Side-chain replacements in a nanobody against an EVE domain protein

The target was an EVE domain-containing protein from unclassified Candidatus Bathyarchaeota.

Target sequence: MKEGEFSPMGYILRISRDEWVKQVFDLKKYYVGVRRRWEPGLTIFFARKAEKGDSFLGFGLIENVQGLEELSEEERSECEKWGWKHALNFKNVLKFEPPLPIKETLIKEVGLRGSRLHGYRLTSEQVRSILSKAEKMCNFV

Starting nanobody binder, numbered sequentially: EVQLVESGGGVVQPGGSLRLSCVASRITDSIRFMAWYRQTPGNQRDWLATIFGNIMEAYADSVKGRFTVSRDNAKNTVYLQMNSLRPEDTALYYCRDGFTPYWGQGTLVTVSS

Co-folded model of the target and the binder:
Amino acid sequence: MKEGEFSPMGYILRISRDEWVKQVFDLKKYYVGVRRRWEPGLTIFFARKAEKGDSFLGFGLIENVQGLEELSEEERSECEKWGWKHALNFKNVLKFEPPLPIKETLIKEVGLRGSRLHGYRLTSEQVRSILSKAEKMCNFV
Amino acid sequence: EVQLVESGGGVVQPGGSLRLSCVASRITDSIRFMAWYRQTPGNQRDWLATIFGNIMEAYADSVKGRFTVSRDNAKNTVYLQMNSLRPEDTALYYCRDGFTPYWGQGTLVTVSS
């Protein structure tokens, strides 16, 4: 159990627009263009620049993944416009209130910022760091 | 360092029930974020369910409504209650600590008439 021994526990995905924040937290859906082995059970941490710097807004657990052929005509058209390839559907999405600054977590040690964190593959320790800090510093709503 | 031990597997007829247990080797917050998977020969492990504290439970479509995940902090144990079992549920079942991605030996569930 070596190469690929540690299946990624999750990923960071960025949200760049207000309407997409609502899409994630209200509709529990994220359209993604970056190529990864998207599969049920993965934890997704949503990141965006916030008042106190680049921050995690919350997280969701992938319940299922739809390819373009499984989407409505309107969804496919929107995905083509933005270069998205899959829809990630979440059972629940939990918000951190307030958002958790990324610098409070082990992710600061990666040395990546902004768009370079989009699609970043998380180790189990990084997931633990984010969740542990969120539990200490945030309410889960 | 923390070992997760699955148990409760066995042979059951279609329509039957089993409760699997996942016990951490020492008292930790590990059982707060736990997931269940299963694997048939020649295939990758399939995610089934995840529990995070008393905040979130999530289920794969294939088991939704039939399987329930739960936790007993006093016993440092997470359970998978499996109802209405079908032959396709026959597999080796694993629990996984959401904080460490190590796999245990698993517990075998066989659903056959």

All structures were modeled, so every binding effect below is a prediction, not a measurement.

The first design, with arginine in place of the binder's Glu57 in CDR2, was dropped for weaker predicted binding. The glutamate had only grazed target Lys91 and Asn92, and with arginine no reliable pose emerged. A positive charge near Lys91 may have been unwelcome.

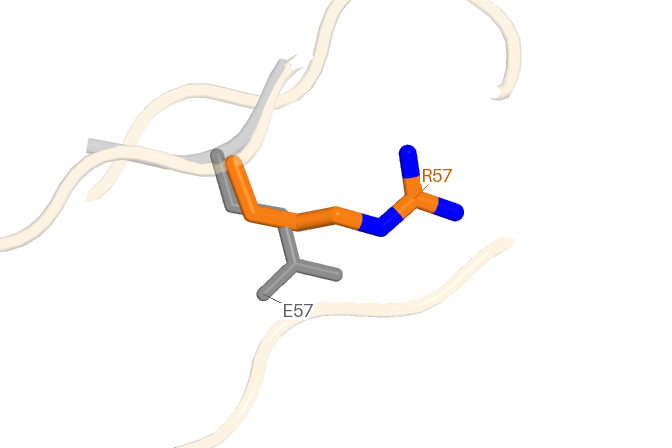
Arginine in place of Glu57, with no target residue near enough to draw; close-ups show old side chains in gray, new ones in orange and target residues in blue. In every panel, a dashed line is a polar contact in that particular model; the text counts only contacts that most of the models share.

With tyrosine in place of Phe52 in CDR2, the binder was predicted to associate far more readily than the parent. The ring still lay against target Phe59, Leu131 and Phe140, while packing on Glu135 became a hydrogen bond. The added hydroxyl probably suited the polar edge of this hydrophobic patch. Binder Phe99 also gained a backbone hydrogen bond to target Arg128. This design became the parent.

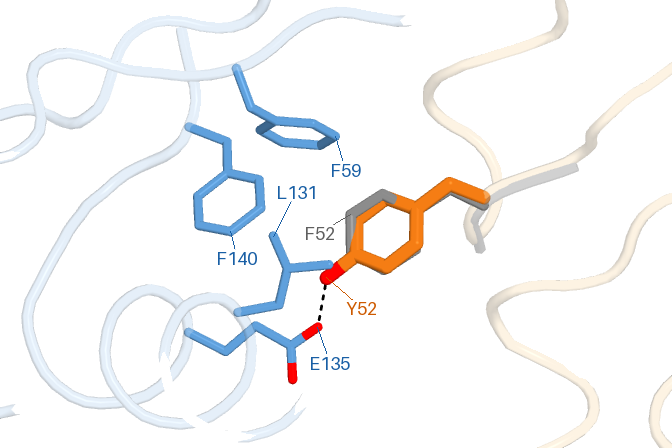
Tyrosine in place of Phe52, with target Phe59, Leu131, Glu135 and Phe140.

Once leucine stood in place of Phe99 in CDR3, predicted affinity was lower. Phenylalanine had spanned Val127, Arg128 and Leu131 on a target helix. Leucine packed only on Arg128 and lost the backbone hydrogen bond, suggesting that it covered too little of the helix. The parent stayed.

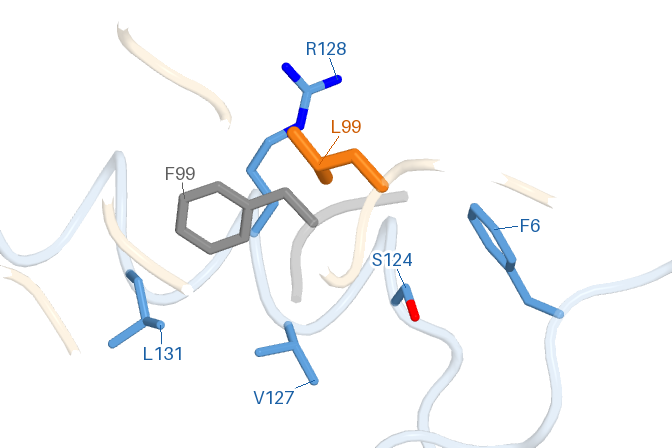
Leucine in place of Phe99, with target Val127, Arg128 and Leu131.

Modeled binding deteriorated with tyrosine in place of Pro101 in CDR3. Proline had hardly reached target Ser124, whereas tyrosine packed against it, but binder Phe99 lost its backbone hydrogen bond to target Arg128. The bulky ring may have disturbed the loop, and it was not kept.

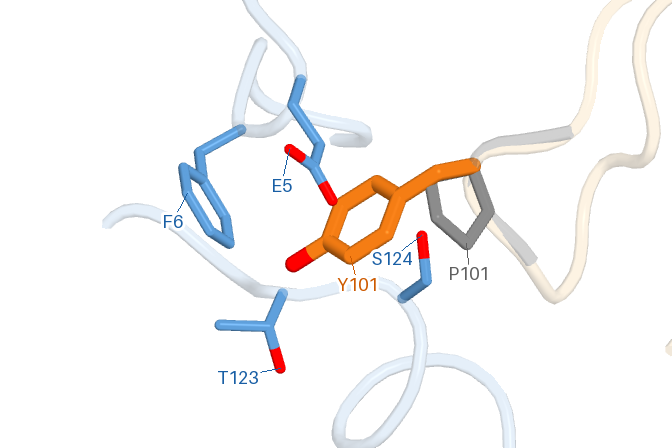
Tyrosine in place of Pro101, with target Phe6 and Ser124.

Valine in place of Ile55 and methionine in place of Glu57, both in CDR2, together brought a large predicted loss. Isoleucine's packing on target Leu94 and Phe140 gave way to a backbone hydrogen bond to Asn92, methionine remained as peripheral as glutamate, and the pose shifted. Lost hydrophobic contact was a plausible cause, though neither replacement was tested alone. Both were discarded.

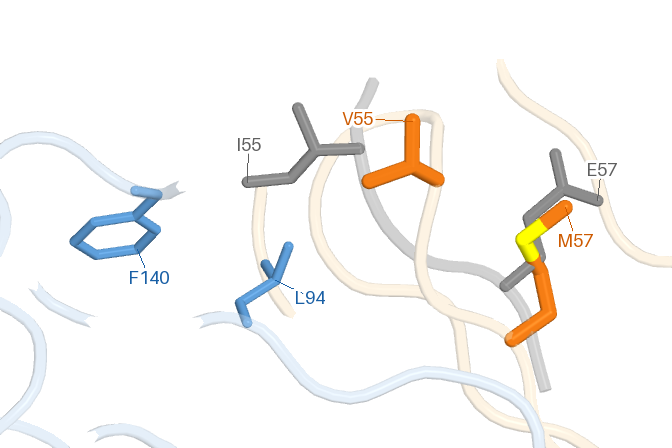
Valine in place of Ile55 and methionine in place of Glu57, with target Leu94 and Phe140.

The design with asparagine in place of Ala58 in CDR2 was modeled as a far worse binder than the parent and set aside. Alanine had rested on target Leu61, while asparagine left the pose uncertain. A larger, polar group may have fitted poorly there, but no dependable contacts were available to confirm this.

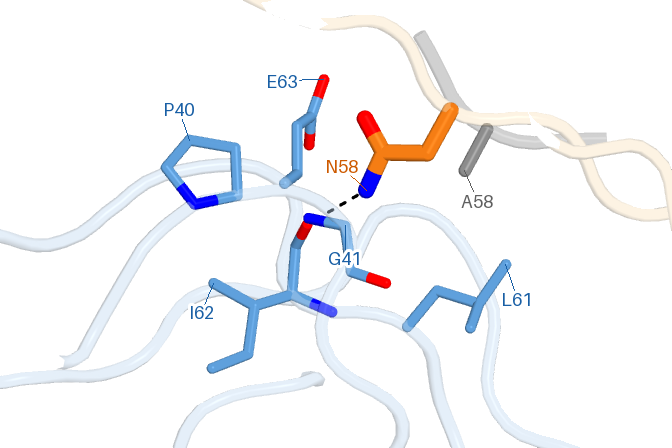
Asparagine in place of Ala58, with target Leu61 and Glu63.

Serine in place of Thr100 in CDR3 was kept for better predicted binding. Threonine had only brushed target Ser124 and Arg128, whereas the serine residue made a backbone hydrogen bond to Ser124. Binder Phe33 gained packing on target Thr43, although Phe99 lost its backbone bond to target Arg128. Removing the methyl branch perhaps let the loop settle differently. The parent now carried Tyr52 and Ser100.

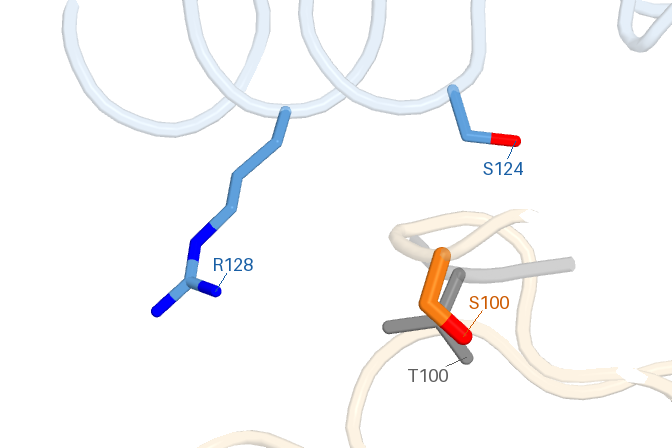
Serine in place of Thr100, with target Ser124 and Arg128.

With tyrosine in place of Thr50 in CDR2 and serine in place of Pro101, association was predicted to be far less favorable. Position 50 left target Leu61 for Pro8 and Gly41, and serine made no lasting contact where proline had made only faint ones. The pose moved, separating binder Phe33 from target Thr43 and Val127, and binder Ile55 from target Phe140. This design alone could not apportion the loss, and the parent stayed.

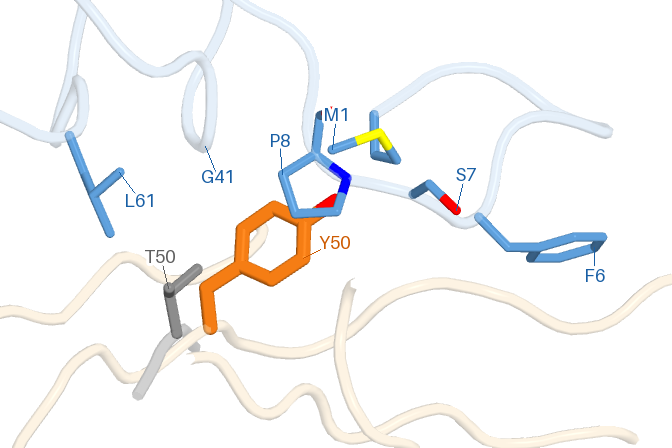
Tyrosine in place of Thr50, with target Pro8, Gly41 and Leu61.

Predicted affinity fell with glutamine in place of Gly98 in CDR3. Glycine had scarcely met the target, while glutamine hydrogen-bonded to its Thr43 and the backbone of Gly41. However, the pose shifted, binder Phe33 left target Thr43 and Val127, and binder Arg96 lost its bond to the target's Ser7 backbone. The new bonds apparently did not repay the displacement, and glycine remained.

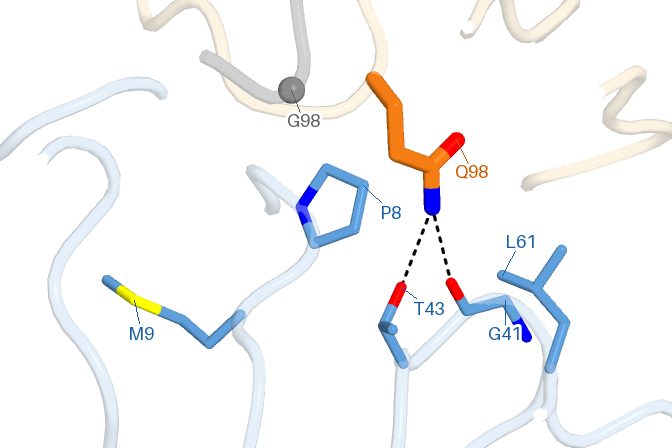
Glutamine in place of Gly98, with target Gly41 and Thr43.

Modeled binding deteriorated sharply when leucine was put in place of Phe99 again, now beside Ser100. Leucine reached target Val127 and Arg128 but again missed Leu131. Binder Phe33 lost target Thr43 and Val127, and binder Arg96 lost its bond to target Ser7, suggesting that the ring also supported neighboring contacts. The parent was retained.

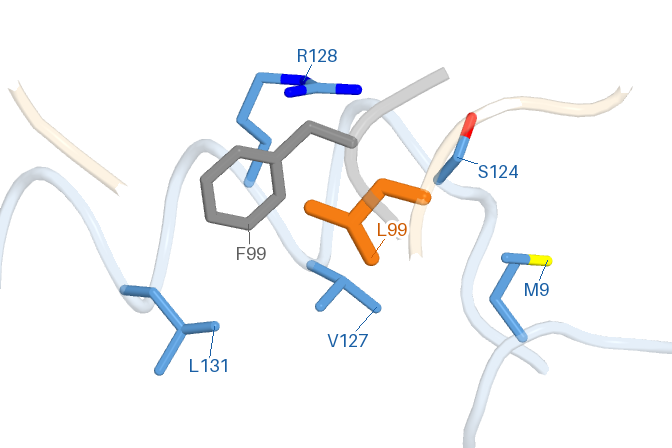
Leucine in place of Phe99, with target Val127, Arg128 and Leu131.

Serine in place of Phe99 was a large loss for predicted binding and was not carried forward. It touched and hydrogen-bonded to target Arg128 but gave up Val127 and Leu131, and binder Arg96 let go of target Ser7 and Met9. As with leucine, reduced hydrophobic coverage was the likely problem.

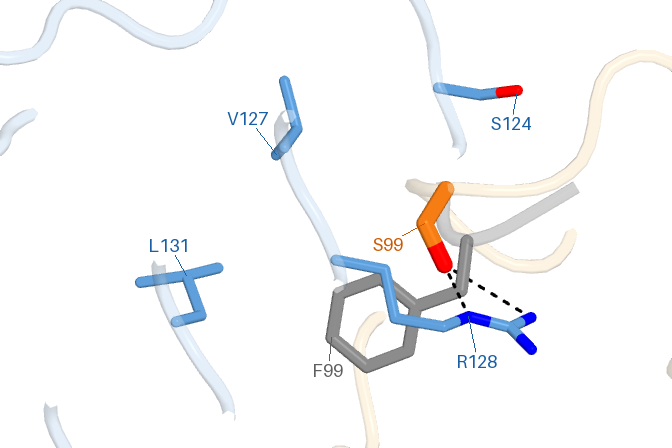
Serine in place of Phe99, with target Val127, Arg128 and Leu131.

Tyrosine in place of Thr50, this time alone, gave a far worse predicted binder than the parent. The ring again traded target Leu61 for Pro8 and Gly41, shifting the pose and costing the same binder Phe33 and Ile55 contacts. Tyrosine thus sufficed for a large loss without the serine at 101, probably because it was too bulky. Threonine stayed.

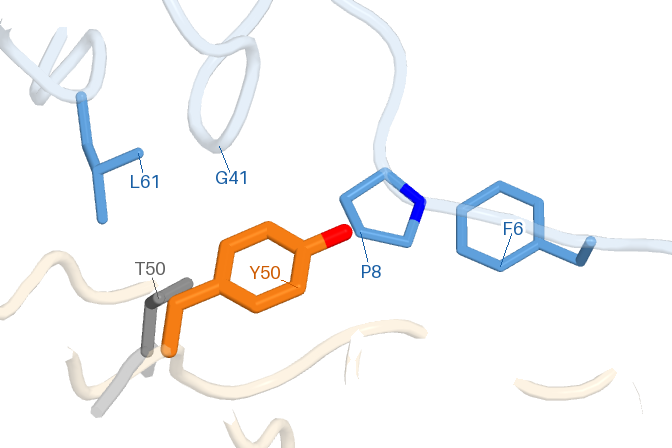
Tyrosine in place of Thr50, with target Pro8, Gly41 and Leu61.

The design with valine in place of Thr50 and tyrosine in place of Ala58 was dropped for much weaker predicted binding. Position 50 moved from target Leu61 to Phe6. Tyrosine packed on target Pro40 and Glu63, where this parent's alanine had only skimmed Lys91. In the shifted pose, the binder's framework Trp47 lost target Pro40. Crowding at 58 would agree with the asparagine result, but valine could also have contributed.

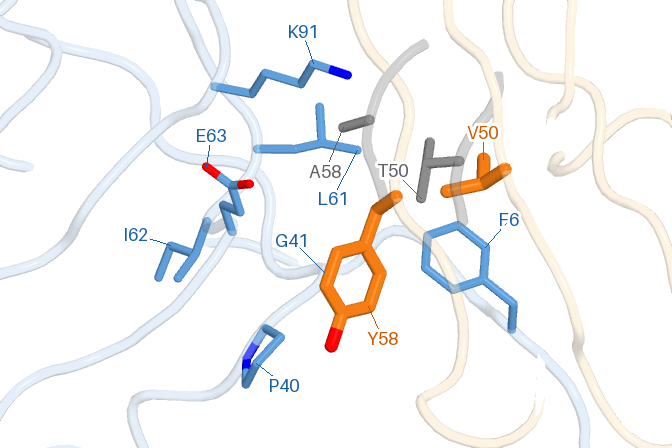
Valine in place of Thr50 and tyrosine in place of Ala58, with target Phe6, Pro40, Leu61 and Glu63.

With tyrosine in place of Met56 in CDR2 and aspartate in place of Pro101, the binder was predicted to associate more readily than the parent. Tyrosine kept methionine's packing on target Phe59, Leu61 and Leu94, added Gly60 and Asn92, and hydrogen-bonded to the backbones of Leu61 and Asn92. A ring with a hydroxyl seemed well suited to strands offering both nonpolar surface and accessible backbone. Aspartate, like proline, made only glancing contact, but the gain could be credited only to the pair. Both entered the parent.

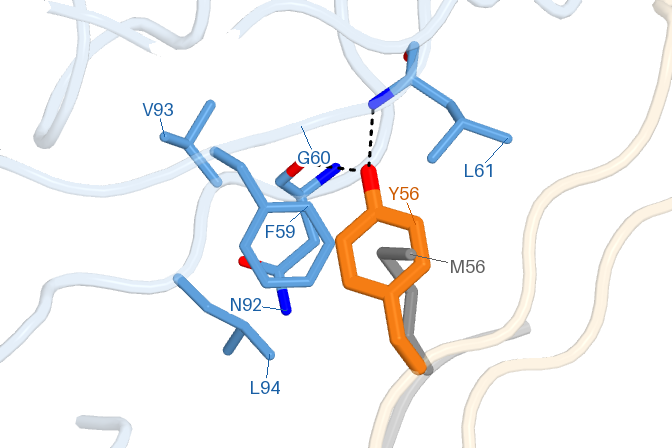
Tyrosine in place of Met56, with target Phe59, Gly60, Leu61, Asn92 and Leu94.

Once lysine stood in place of Arg96 and tyrosine in place of Gly98, both in CDR3, predicted affinity was far lower. Arginine had packed on target Ser7 and hydrogen-bonded to its backbone, while lysine held no stable contact. Tyrosine packed on target Met9 and Thr43 and bonded to Gly41 and Thr43. As with glutamine at 98, binder Phe33 lost target Val127. Either replacement could have been responsible, and neither was kept.

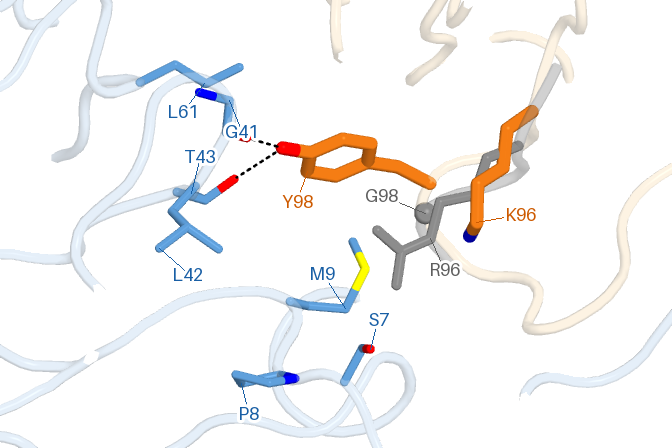
Lysine in place of Arg96 and tyrosine in place of Gly98, with target Ser7, Met9, Gly41 and Thr43.

Modeled binding deteriorated greatly with asparagine in place of Arg96, and the parent stayed. Like lysine, asparagine failed to hold target Ser7, suggesting that arginine's reach and guanidinium group both mattered. Binder Ile55 and Phe99 also lost target Leu94 and Leu131, respectively.

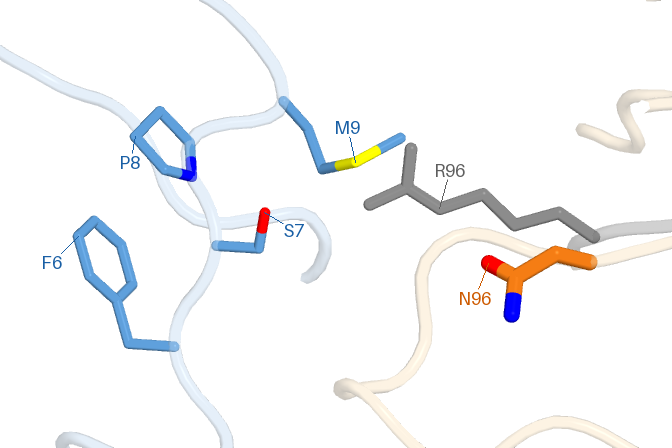
Asparagine in place of Arg96, with target Ser7 and Met9.

The best design overall carried Tyr52, Tyr56, Ser100 and Asp101. It had a confidently modeled interface and was predicted to bind far better than the starting nanobody.

Final sequence: EVQLVESGGGVVQPGGSLRLSCVASRITDSIRFMAWYRQTPGNQRDWLATIYGNIYEAYADSVKGRFTVSRDNAKNTVYLQMNSLRPEDTALYYCRDGFSDYWGQGTLVTVSS

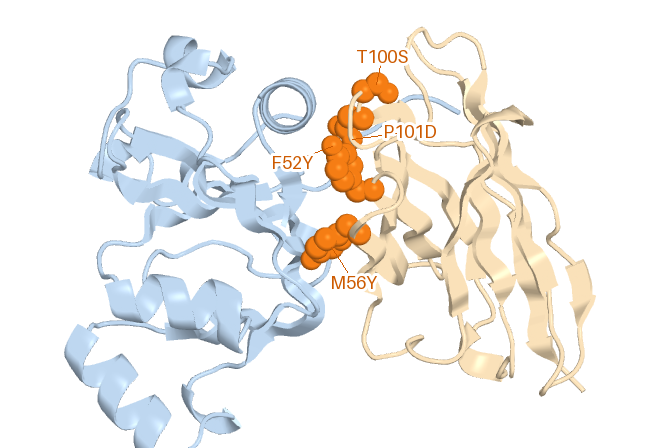
The final complex, with the target in pale blue, the binder in pale orange and side chains differing from the start as orange spheres.

For this target, the predictions favored aromatic side chains on hydrophobic patches, with hydroxyls where a polar partner lay within reach. Binder Tyr52 covered target Phe59, Leu131 and Phe140 while bonding to Glu135. Binder Tyr56, introduced together with Asp101, lay across the target strands at Leu61 and Asn92, and binder Phe99 spanned target Val127, Arg128 and Leu131. The models also favored arginine at 96 for the target's Ser7 backbone and serine over threonine at 100. Binder Phe33, Trp47 and Ile55 supplied further packing, and binder Asp29, Arg32 and Lys64 formed salt bridges to target Arg128, Glu135 and Glu63, respectively, though none of these was varied alone.

The predictions disfavored shrinking the binder's Phe99 or Arg96, enlarging Thr50, Ala58 or Gly98, and placing arginine at 57 or tyrosine at 101. Every design that shifted the pose was predicted to bind worse, even when it made new contacts.